Mutating a nanobody against a sulfate transporter

The target is a sulfate transporter from Gammaproteobacteria, possibly just one domain of it. The site is a helical stretch with flanking loops, and the binder is a 121-residue nanobody.

Target sequence: MGETGDATAAVSGELDAETAPRRLRDSEHWFDRGAETVIDLSGVTRVDSAGVALLLAWVRDARAAGASLRFVNAPAQMRAIIDFCALNDVIPVGEPLAATQPRG

Starting nanobody: QVQLVESGGALVQPGGSLRLSCAASGFTYKYYIMRWYRQAPGKEREWVAGILIFINLISYEDSVKGRFTISRDDARNTVYLQMNSLKPEDTAVYYCAKTDYDLSQERYDYWGQGTQVTVSS

A model of the two together, with the target as the first chain:
């Protein structure tokens, strides 16, 4: 999969409580039965916990439609929120790189 | 290379208060998590509280909720744990841990050496 031009959809700008309702409306056509939806997050510039809730809503919508879903290029701020909320097993943002072993 | 130094551990009476500090030095990304853990003698290390710095999202383990409070001083790269209404079961070595996500989205974990809190009963 290429980094940008091969994605089903691209998300850019702010993912937060203010933008989430419009983004849900704009995504109504993203999920087709039996197909994989690939969402490119490389353009996301700011995210908060409401933005992560939006990702969960898309996971739910994909499942309801019988589509598979994958997020690519999630920025560091988004990965940190997903980690903090213990959602790595629920939100398919790809596998993190190997972690540095903690001392102590 | 990130180094974490905890301080503030002491011997206190039940019902007392302490404030722990976790100072980070070295390179620090703005998208990071600071967590407090504790380890009592003979027990496994357990999570106590955490803060996701850039949006100030805070979470506590149920047994400390209402008694412990995380706060931060970004200018000094320091996170605090205010511990009130201390109980003998809070006796432990307290560790801070930092999880960084760099620009390539690689995860790094760092740990301090710990600070001893003793609540005498």
């Amino acid at each position: 999969m290429g980094e940008t031009g091969d994605a089903t959809a691209a998300v850019s700008g702010e993912l937060d409580a203010e933008t989430a309702p419009r983004r849900l409306r704009d995504s109504e056509h993203w999920f087709d039965r039996g197909a994989e939806t690939v969402i490119d997050l490389s353009g996301v510039t700011r995210v908060d916990s409401a933005g992560v809730a939006l990702l969960l809503a898309w996971v739910r919508d994909a499942r309801a439609a019988g589509a598979s879903l994958r997020f690519v290029n999630a920025p560091a701020q988004m990965r940190a929120i997903i980690d903090f909320c213990a959602l790595n097993d629920v939100i398919p943002v790809g596998e993190p790189l190997a972690a540095t072993q903690p001392r102590g | 290379q990130v180094q974490l130094v905890e301080s503030g551990g002491a011997l206190v009476q039940p019902g007392g208060s302490l404030r722990l500090s976790c100072a980070a030095s070295g390179f620090t990304y703005k998208y990071y998590i600071m967590r407090w853990y504790r380890q009592a003698p003979g027990k496994e290390r357990e999570w106590v509280a955490g803060i996701l710095i850039f949006i100030n999202l805070i979470s506590y383990e149920d047994s400390v909720k209402g008694r412990f409070t995380i706060s931060r001083d970004d200018a000094r790269n320091t996170v605090y744990l205010q511990m009130n209404s201390l109980k003998p079961e809070d006796t432990a070595v307290y560790y801070c841990a930092k999880t960084d996500y760099d620009l390539s989205q690689e995860r790094y974990d760092y740990w301090g050496q710990g600070t001893q809190v003793t609540v005498s009963s």

All structures and binding outcomes here are computed predictions, and none has been measured. Residues are numbered sequentially along each chain, without an antibody numbering scheme. Mutations are always in the nanobody, whose binding loops are CDR1, CDR2 and CDR3.

The first mutant combines I33V in CDR1 with L52F in CDR2. Ile33 rests against target Asp83 and Phe84, and Leu52 against target Ala80, Ile81 and Phe84. The pair is expected to weaken binding. No reliable pose emerges, so neither the smaller valine nor the bulkier phenylalanine can be singled out.

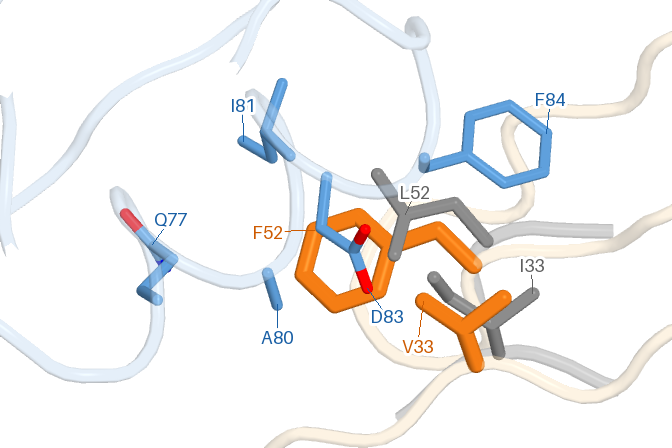
L52F and I33V near target Ala80, Ile81, Asp83 and Phe84, with old side chains gray, new ones orange and target residues blue. Throughout, dashed lines are the polar contacts of just the one model drawn; the discussion ignores those that don't recur across predictions.

Y31R and F54H replace two aromatic residues: Tyr31 touches target Ala76 and Gln77, and Phe54 touches target Gln77 and Ile81. Versus the start, this mutant is predicted to bind worse. Its placement is uncertain, leaving the cause open.

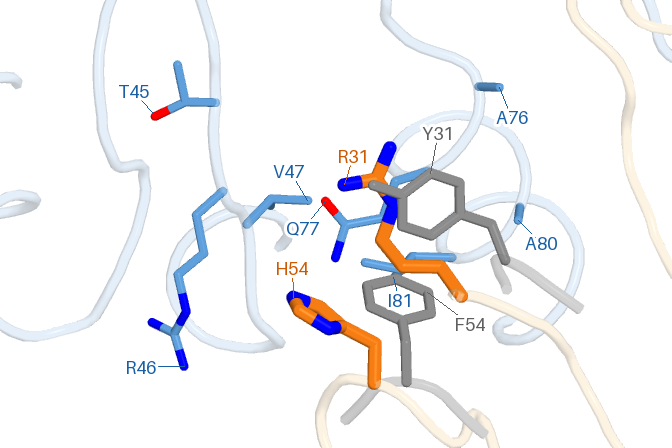
F54H and Y31R near target Ala76, Gln77 and Ile81.

G50W enlarges a CDR2 glycine that grazes target Phe84, while R107Y replaces a CDR3 arginine salt-bridged to target Asp83. Following these mutations, predicted binding is reduced. There is no dependable structure, but crowding and loss of the charge pair are both plausible causes.

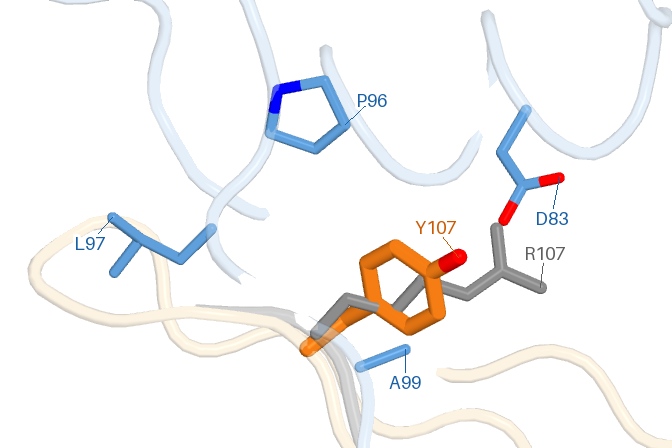
R107Y, laid onto the earlier pose, near target Asp83 and Leu97.

I55E changes a CDR2 residue lying against target Ile81, and E106G changes a CDR3 residue with no steady partner. Modelled engagement of the target intensifies greatly, making this the best design so far. Glu55 keeps the Ile81 contact and hydrogen-bonds to target Gln77, while the Gly106 backbone bonds to target Arg79. Nanobody Phe54 loses touch with Ile81. Either new bond could contribute, and both mutations are carried forward.

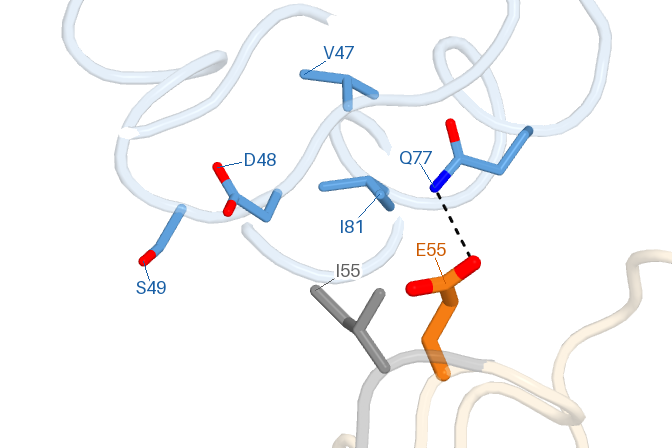
I55E near target Gln77 and Ile81.

Y31F removes the hydroxyl from the ring beside target Ala76 and Gln77, and E55L replaces the glutamate contacting Gln77 and Ile81. The prediction is that they weaken binding. Phe31 keeps its contacts, and nanobody Leu55 and Phe54 both touch Ile81, but the hydrogen bond is gone. Nonpolar contact seems a poor substitute for it.

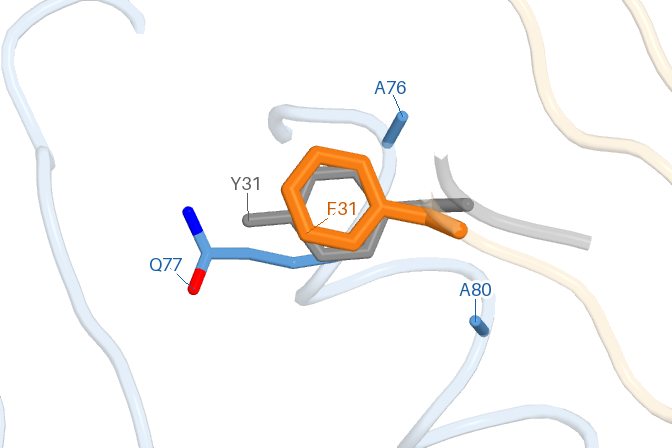
Y31F near target Ala76, Gln77 and Ala80.

L52V shortens the leucine on target Ala80, Ile81 and Phe84. Y101G removes a CDR3 side chain that covers target Ala76, Arg79, Ala80 and Asp83 and hydrogen-bonds to Asp83. Versus the best design so far, computed binding is far worse. No trustworthy pose results, perhaps because so much central packing is lost.

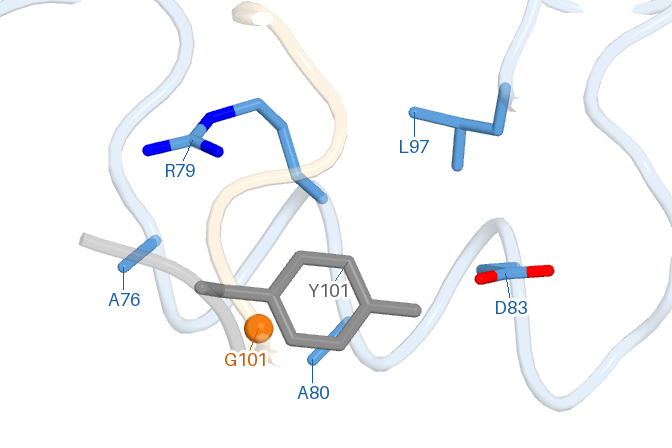
Y101G, laid onto the earlier pose, near target Ala76, Arg79, Ala80 and Asp83.

R107Y now comes alone, replacing the arginine paired with target Asp83. Following this mutation, predicted binding falls. The tyrosine lies against target Leu97 and Ala99, which apparently does not repay the lost salt bridge.

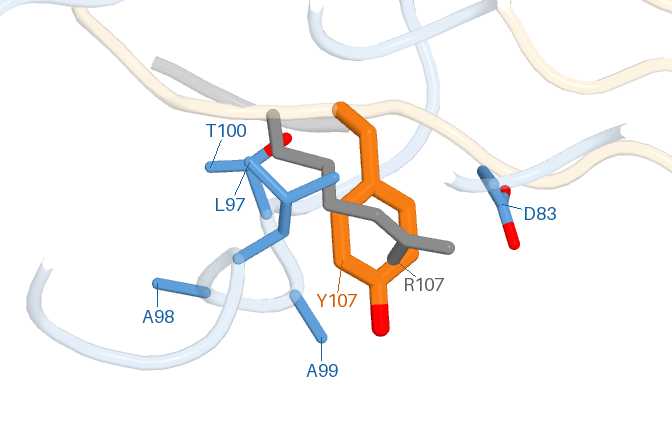
R107Y near target Asp83, Leu97 and Ala99.

Y31H alters the ring on target Ala76 and Gln77, and S59D alters a CDR2 serine touching target Phe84. Modelled engagement persists about unchanged, and neither mutation is kept. His31 retains only Gln77, Asp59 still touches Phe84, and nanobody Arg107 gains contact with target Pro96. These differences may be minor or may cancel.

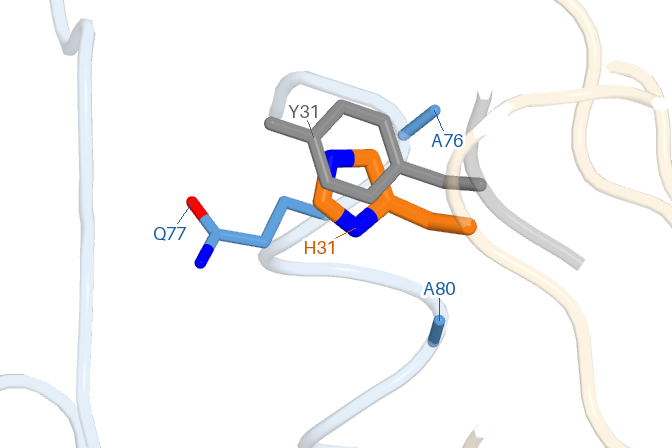
Y31H near target Ala76 and Gln77.

S59R replaces the same serine beside target Phe84, while L103D replaces a CDR3 leucine that brushes target Arg79. Together they are expected to strengthen binding, and both join the best design so far. Arg59 lies against Phe84 and hydrogen-bonds to its backbone, whereas Asp103 only skims target Ala76. Arginine's long reach is a plausible explanation, although no mutant isolates it.

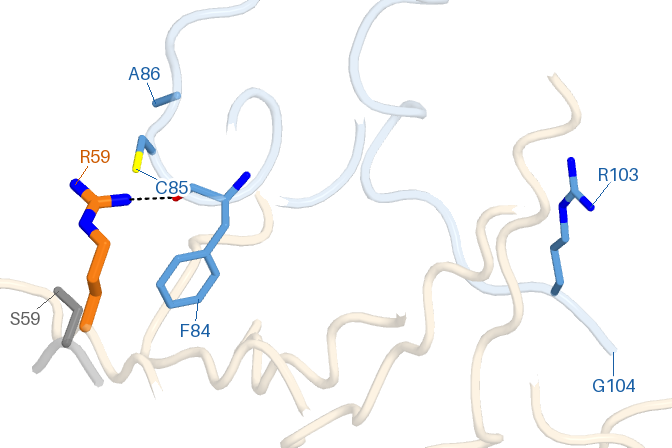
S59R near target Phe84, Cys85 and Ala86.

F54S removes a CDR2 ring that by now has no steady target contact. Versus the best design so far, the mutant is predicted to bind better, and it is carried forward. Ser54 has no steady partner either, so the contacts do not explain the gain.

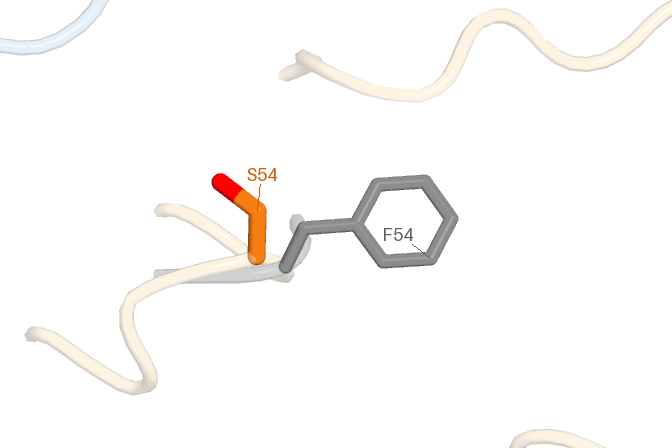
F54S, with no target residue close enough to be drawn.

G106D adds a side chain to the glycine whose backbone bonds to target Arg79. Following this mutation, computed binding is essentially unaltered, and glycine stays. Aspartate makes the same backbone bond, which probably explains the tolerance.

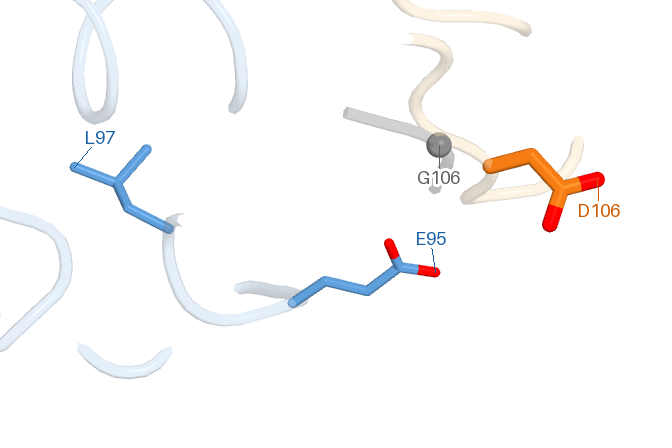
G106D near target Glu95 and Leu97.

Q105L replaces a CDR3 glutamine that touches target Asn73 and Arg79 and hydrogen-bonds to the backbone of target Ala74. Its companion, Y110Q, changes a residue without steady contact. Predicted engagement wanes. The nanobody shifts, and Leu105 finds no lasting partner, although nanobody Asp103 bonds to the backbone of target Ala76. Losing the amide at position 105 may be responsible, but Y110Q cannot be excluded.

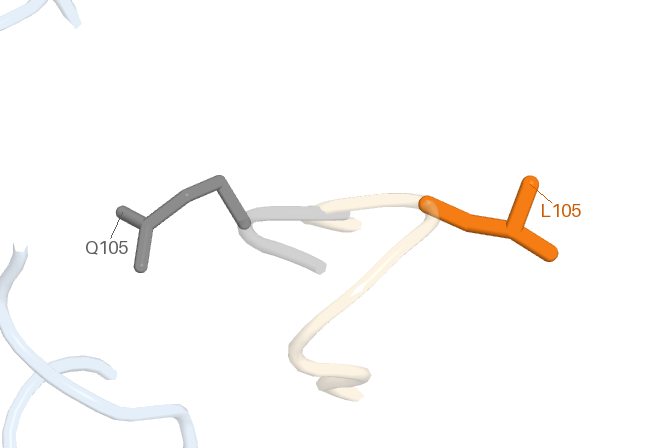
Q105L, with the old binder laid onto the new pose and no target residue close enough to be drawn.

E55G and Q105G remove two polar side chains. Glu55 at this stage forms a salt bridge with target Arg46 and touches Ile81, while Gln105 meets target Asn73, Ala74 and Arg79. The pair is expected to weaken binding greatly. The pose moves, Gly55 has no steady contact, and Gly105 scarcely reaches Arg79, suggesting that these side chains help hold the nanobody in place.

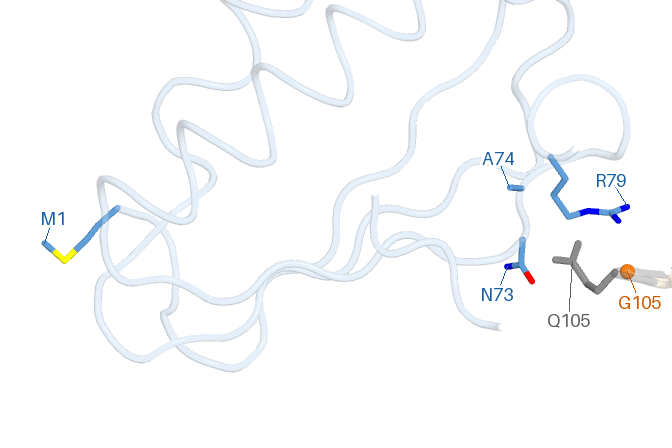
Q105G near target Asn73, Ala74 and Arg79.

G50L adds bulk where glycine grazes target Phe84, and L52G removes the leucine on Ala80, Ile81 and Phe84. Versus the best design so far, predicted binding is far worse. No reliable pose is available, but a leucine at position 50 apparently cannot stand in for one at 52.

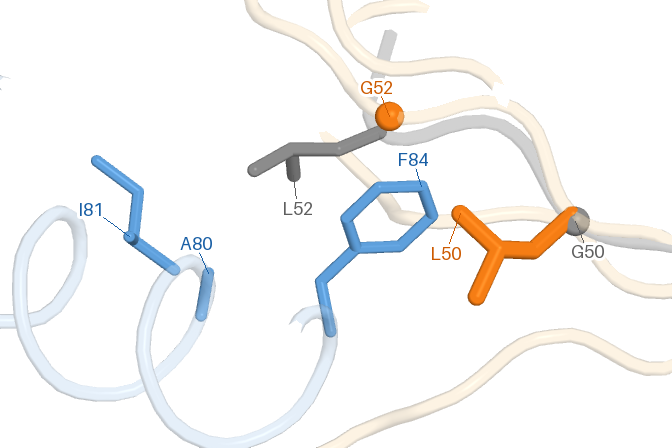
L52G and G50L, laid onto the earlier pose, near target Ala80, Ile81 and Phe84.

G50Y enlarges that glycine beside target Phe84, while Y101L replaces the tyrosine spanning target Ala76, Arg79, Ala80 and Asp83. Following these mutations, computed binding is sharply reduced. The placement is again uncertain; crowding, loss of the tyrosine or both could be responsible.

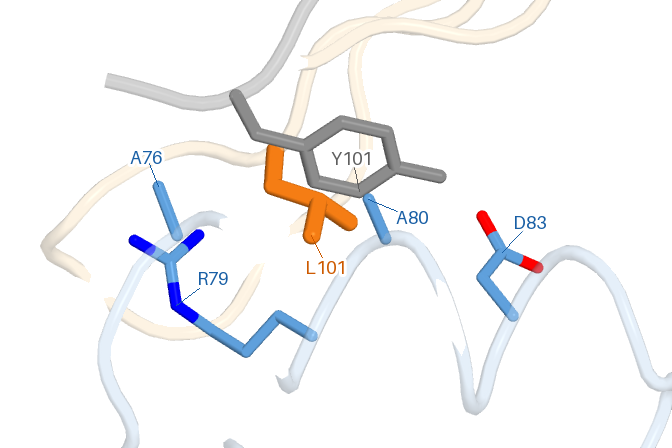
Y101L, laid onto the earlier pose, near target Arg79, Ala80 and Asp83.

E55M exchanges the glutamate contacting target Arg46 and Ile81 for an uncharged chain of similar length. Modelled engagement wanes. Methionine keeps the Ile81 contact but cannot form the salt bridge, which suggests that the carboxylate matters.

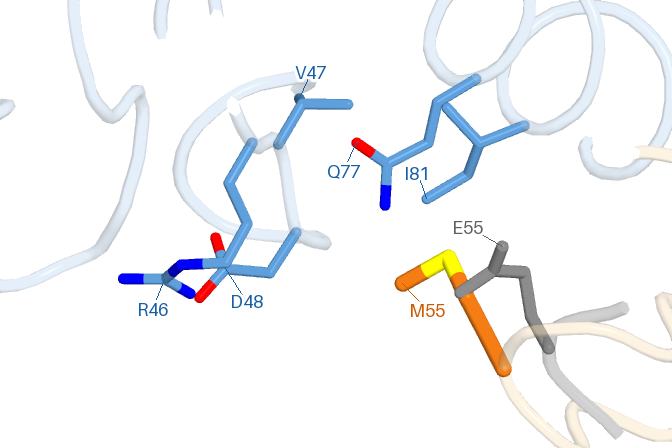
E55M near target Arg46, Gln77 and Ile81.

Y101R puts a positive charge in place of the ring over target Ala76, Arg79, Ala80 and Asp83. It is predicted to weaken binding greatly. Arg101 forms salt bridges with target Asp83 and Glu95 but sits close to the positive Arg79. Nanobody Gln105 loses its contacts with target Asn73 and Ala74, and nanobody Gly106 loses its bond to Arg79. Repulsion and a disturbed loop probably outweigh the new charge pairs.

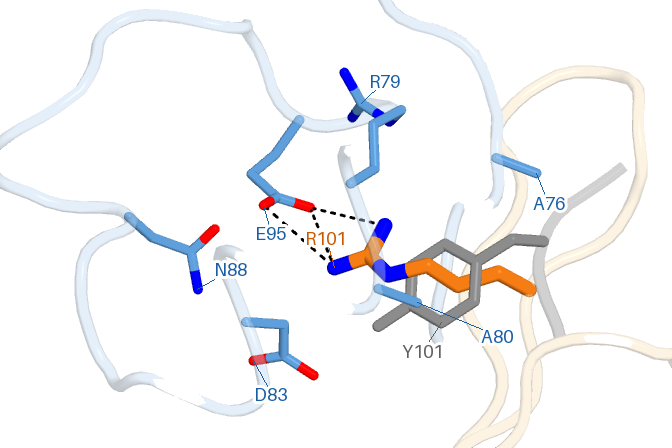
Y101R near target Arg79, Asp83 and Glu95.

L52P replaces the leucine on target Ala80, Ile81 and Phe84, and Y101F removes the hydroxyl from the tyrosine bonded to target Asp83. Versus the best design so far, the mutant is computed to bind far worse. Phe101 keeps the packing without the hydrogen bond, and Pro52 reaches only Phe84. Nanobody Ile33 gains target Ala80, but nanobody Glu55 and Arg107 lose target Arg46 and Leu97, respectively. Proline may distort CDR2, though its effect cannot be separated from that of the missing hydroxyl.

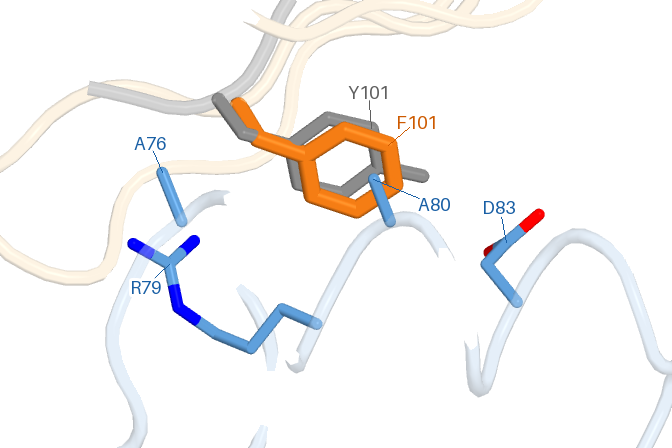
Y101F near target Ala76, Arg79, Ala80 and Asp83.

The best design overall carries F54S, I55E, S59R, L103D and E106G. Its interface is modelled with confidence, and it is predicted to bind far better than the start.

Final nanobody: QVQLVESGGALVQPGGSLRLSCAASGFTYKYYIMRWYRQAPGKEREWVAGILISENLIRYEDSVKGRFTISRDDARNTVYLQMNSLKPEDTAVYYCAKTDYDDSQGRYDYWGQGTQVTVSS

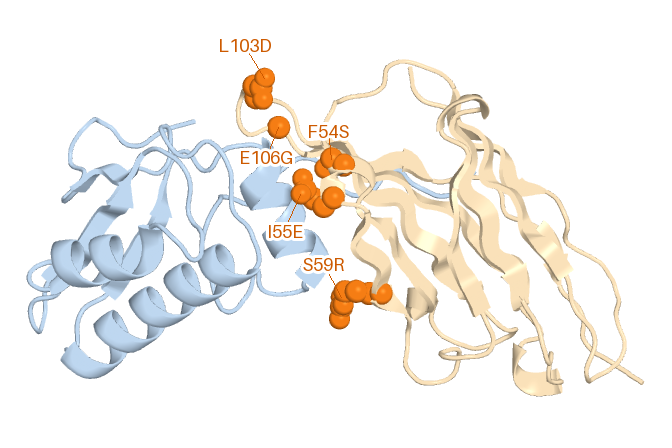
The final complex, with the target pale blue, the nanobody pale orange and side chains that differ from the start as orange spheres.

For this target, the predictions favor a nonpolar center bordered by well-matched polar groups. Nanobody Ile33, Leu52 and Leu57 gather around target Phe84, Tyr31 covers target Ala76 and Gln77, and Tyr101 lies along the helix and bonds to target Asp83. That aspartate also pairs with nanobody Arg35 and Arg107. Position 55 favors glutamate, which can both touch target Ile81 and pair with target Arg46. Nanobody Arg59 and Gln105 offer long polar side chains to the target backbone, while the nanobody backbone at 102 and 106 bonds to target Arg79. At position 54, serine is preferred to phenylalanine.

The predictions argue most directly against a nonpolar residue at nanobody position 55, arginine at 101 and trading the charge at 107 for a ring. Replacing Leu52 or Gln105 and adding bulk at Gly50 also look unfavorable, though that evidence comes only from paired mutations.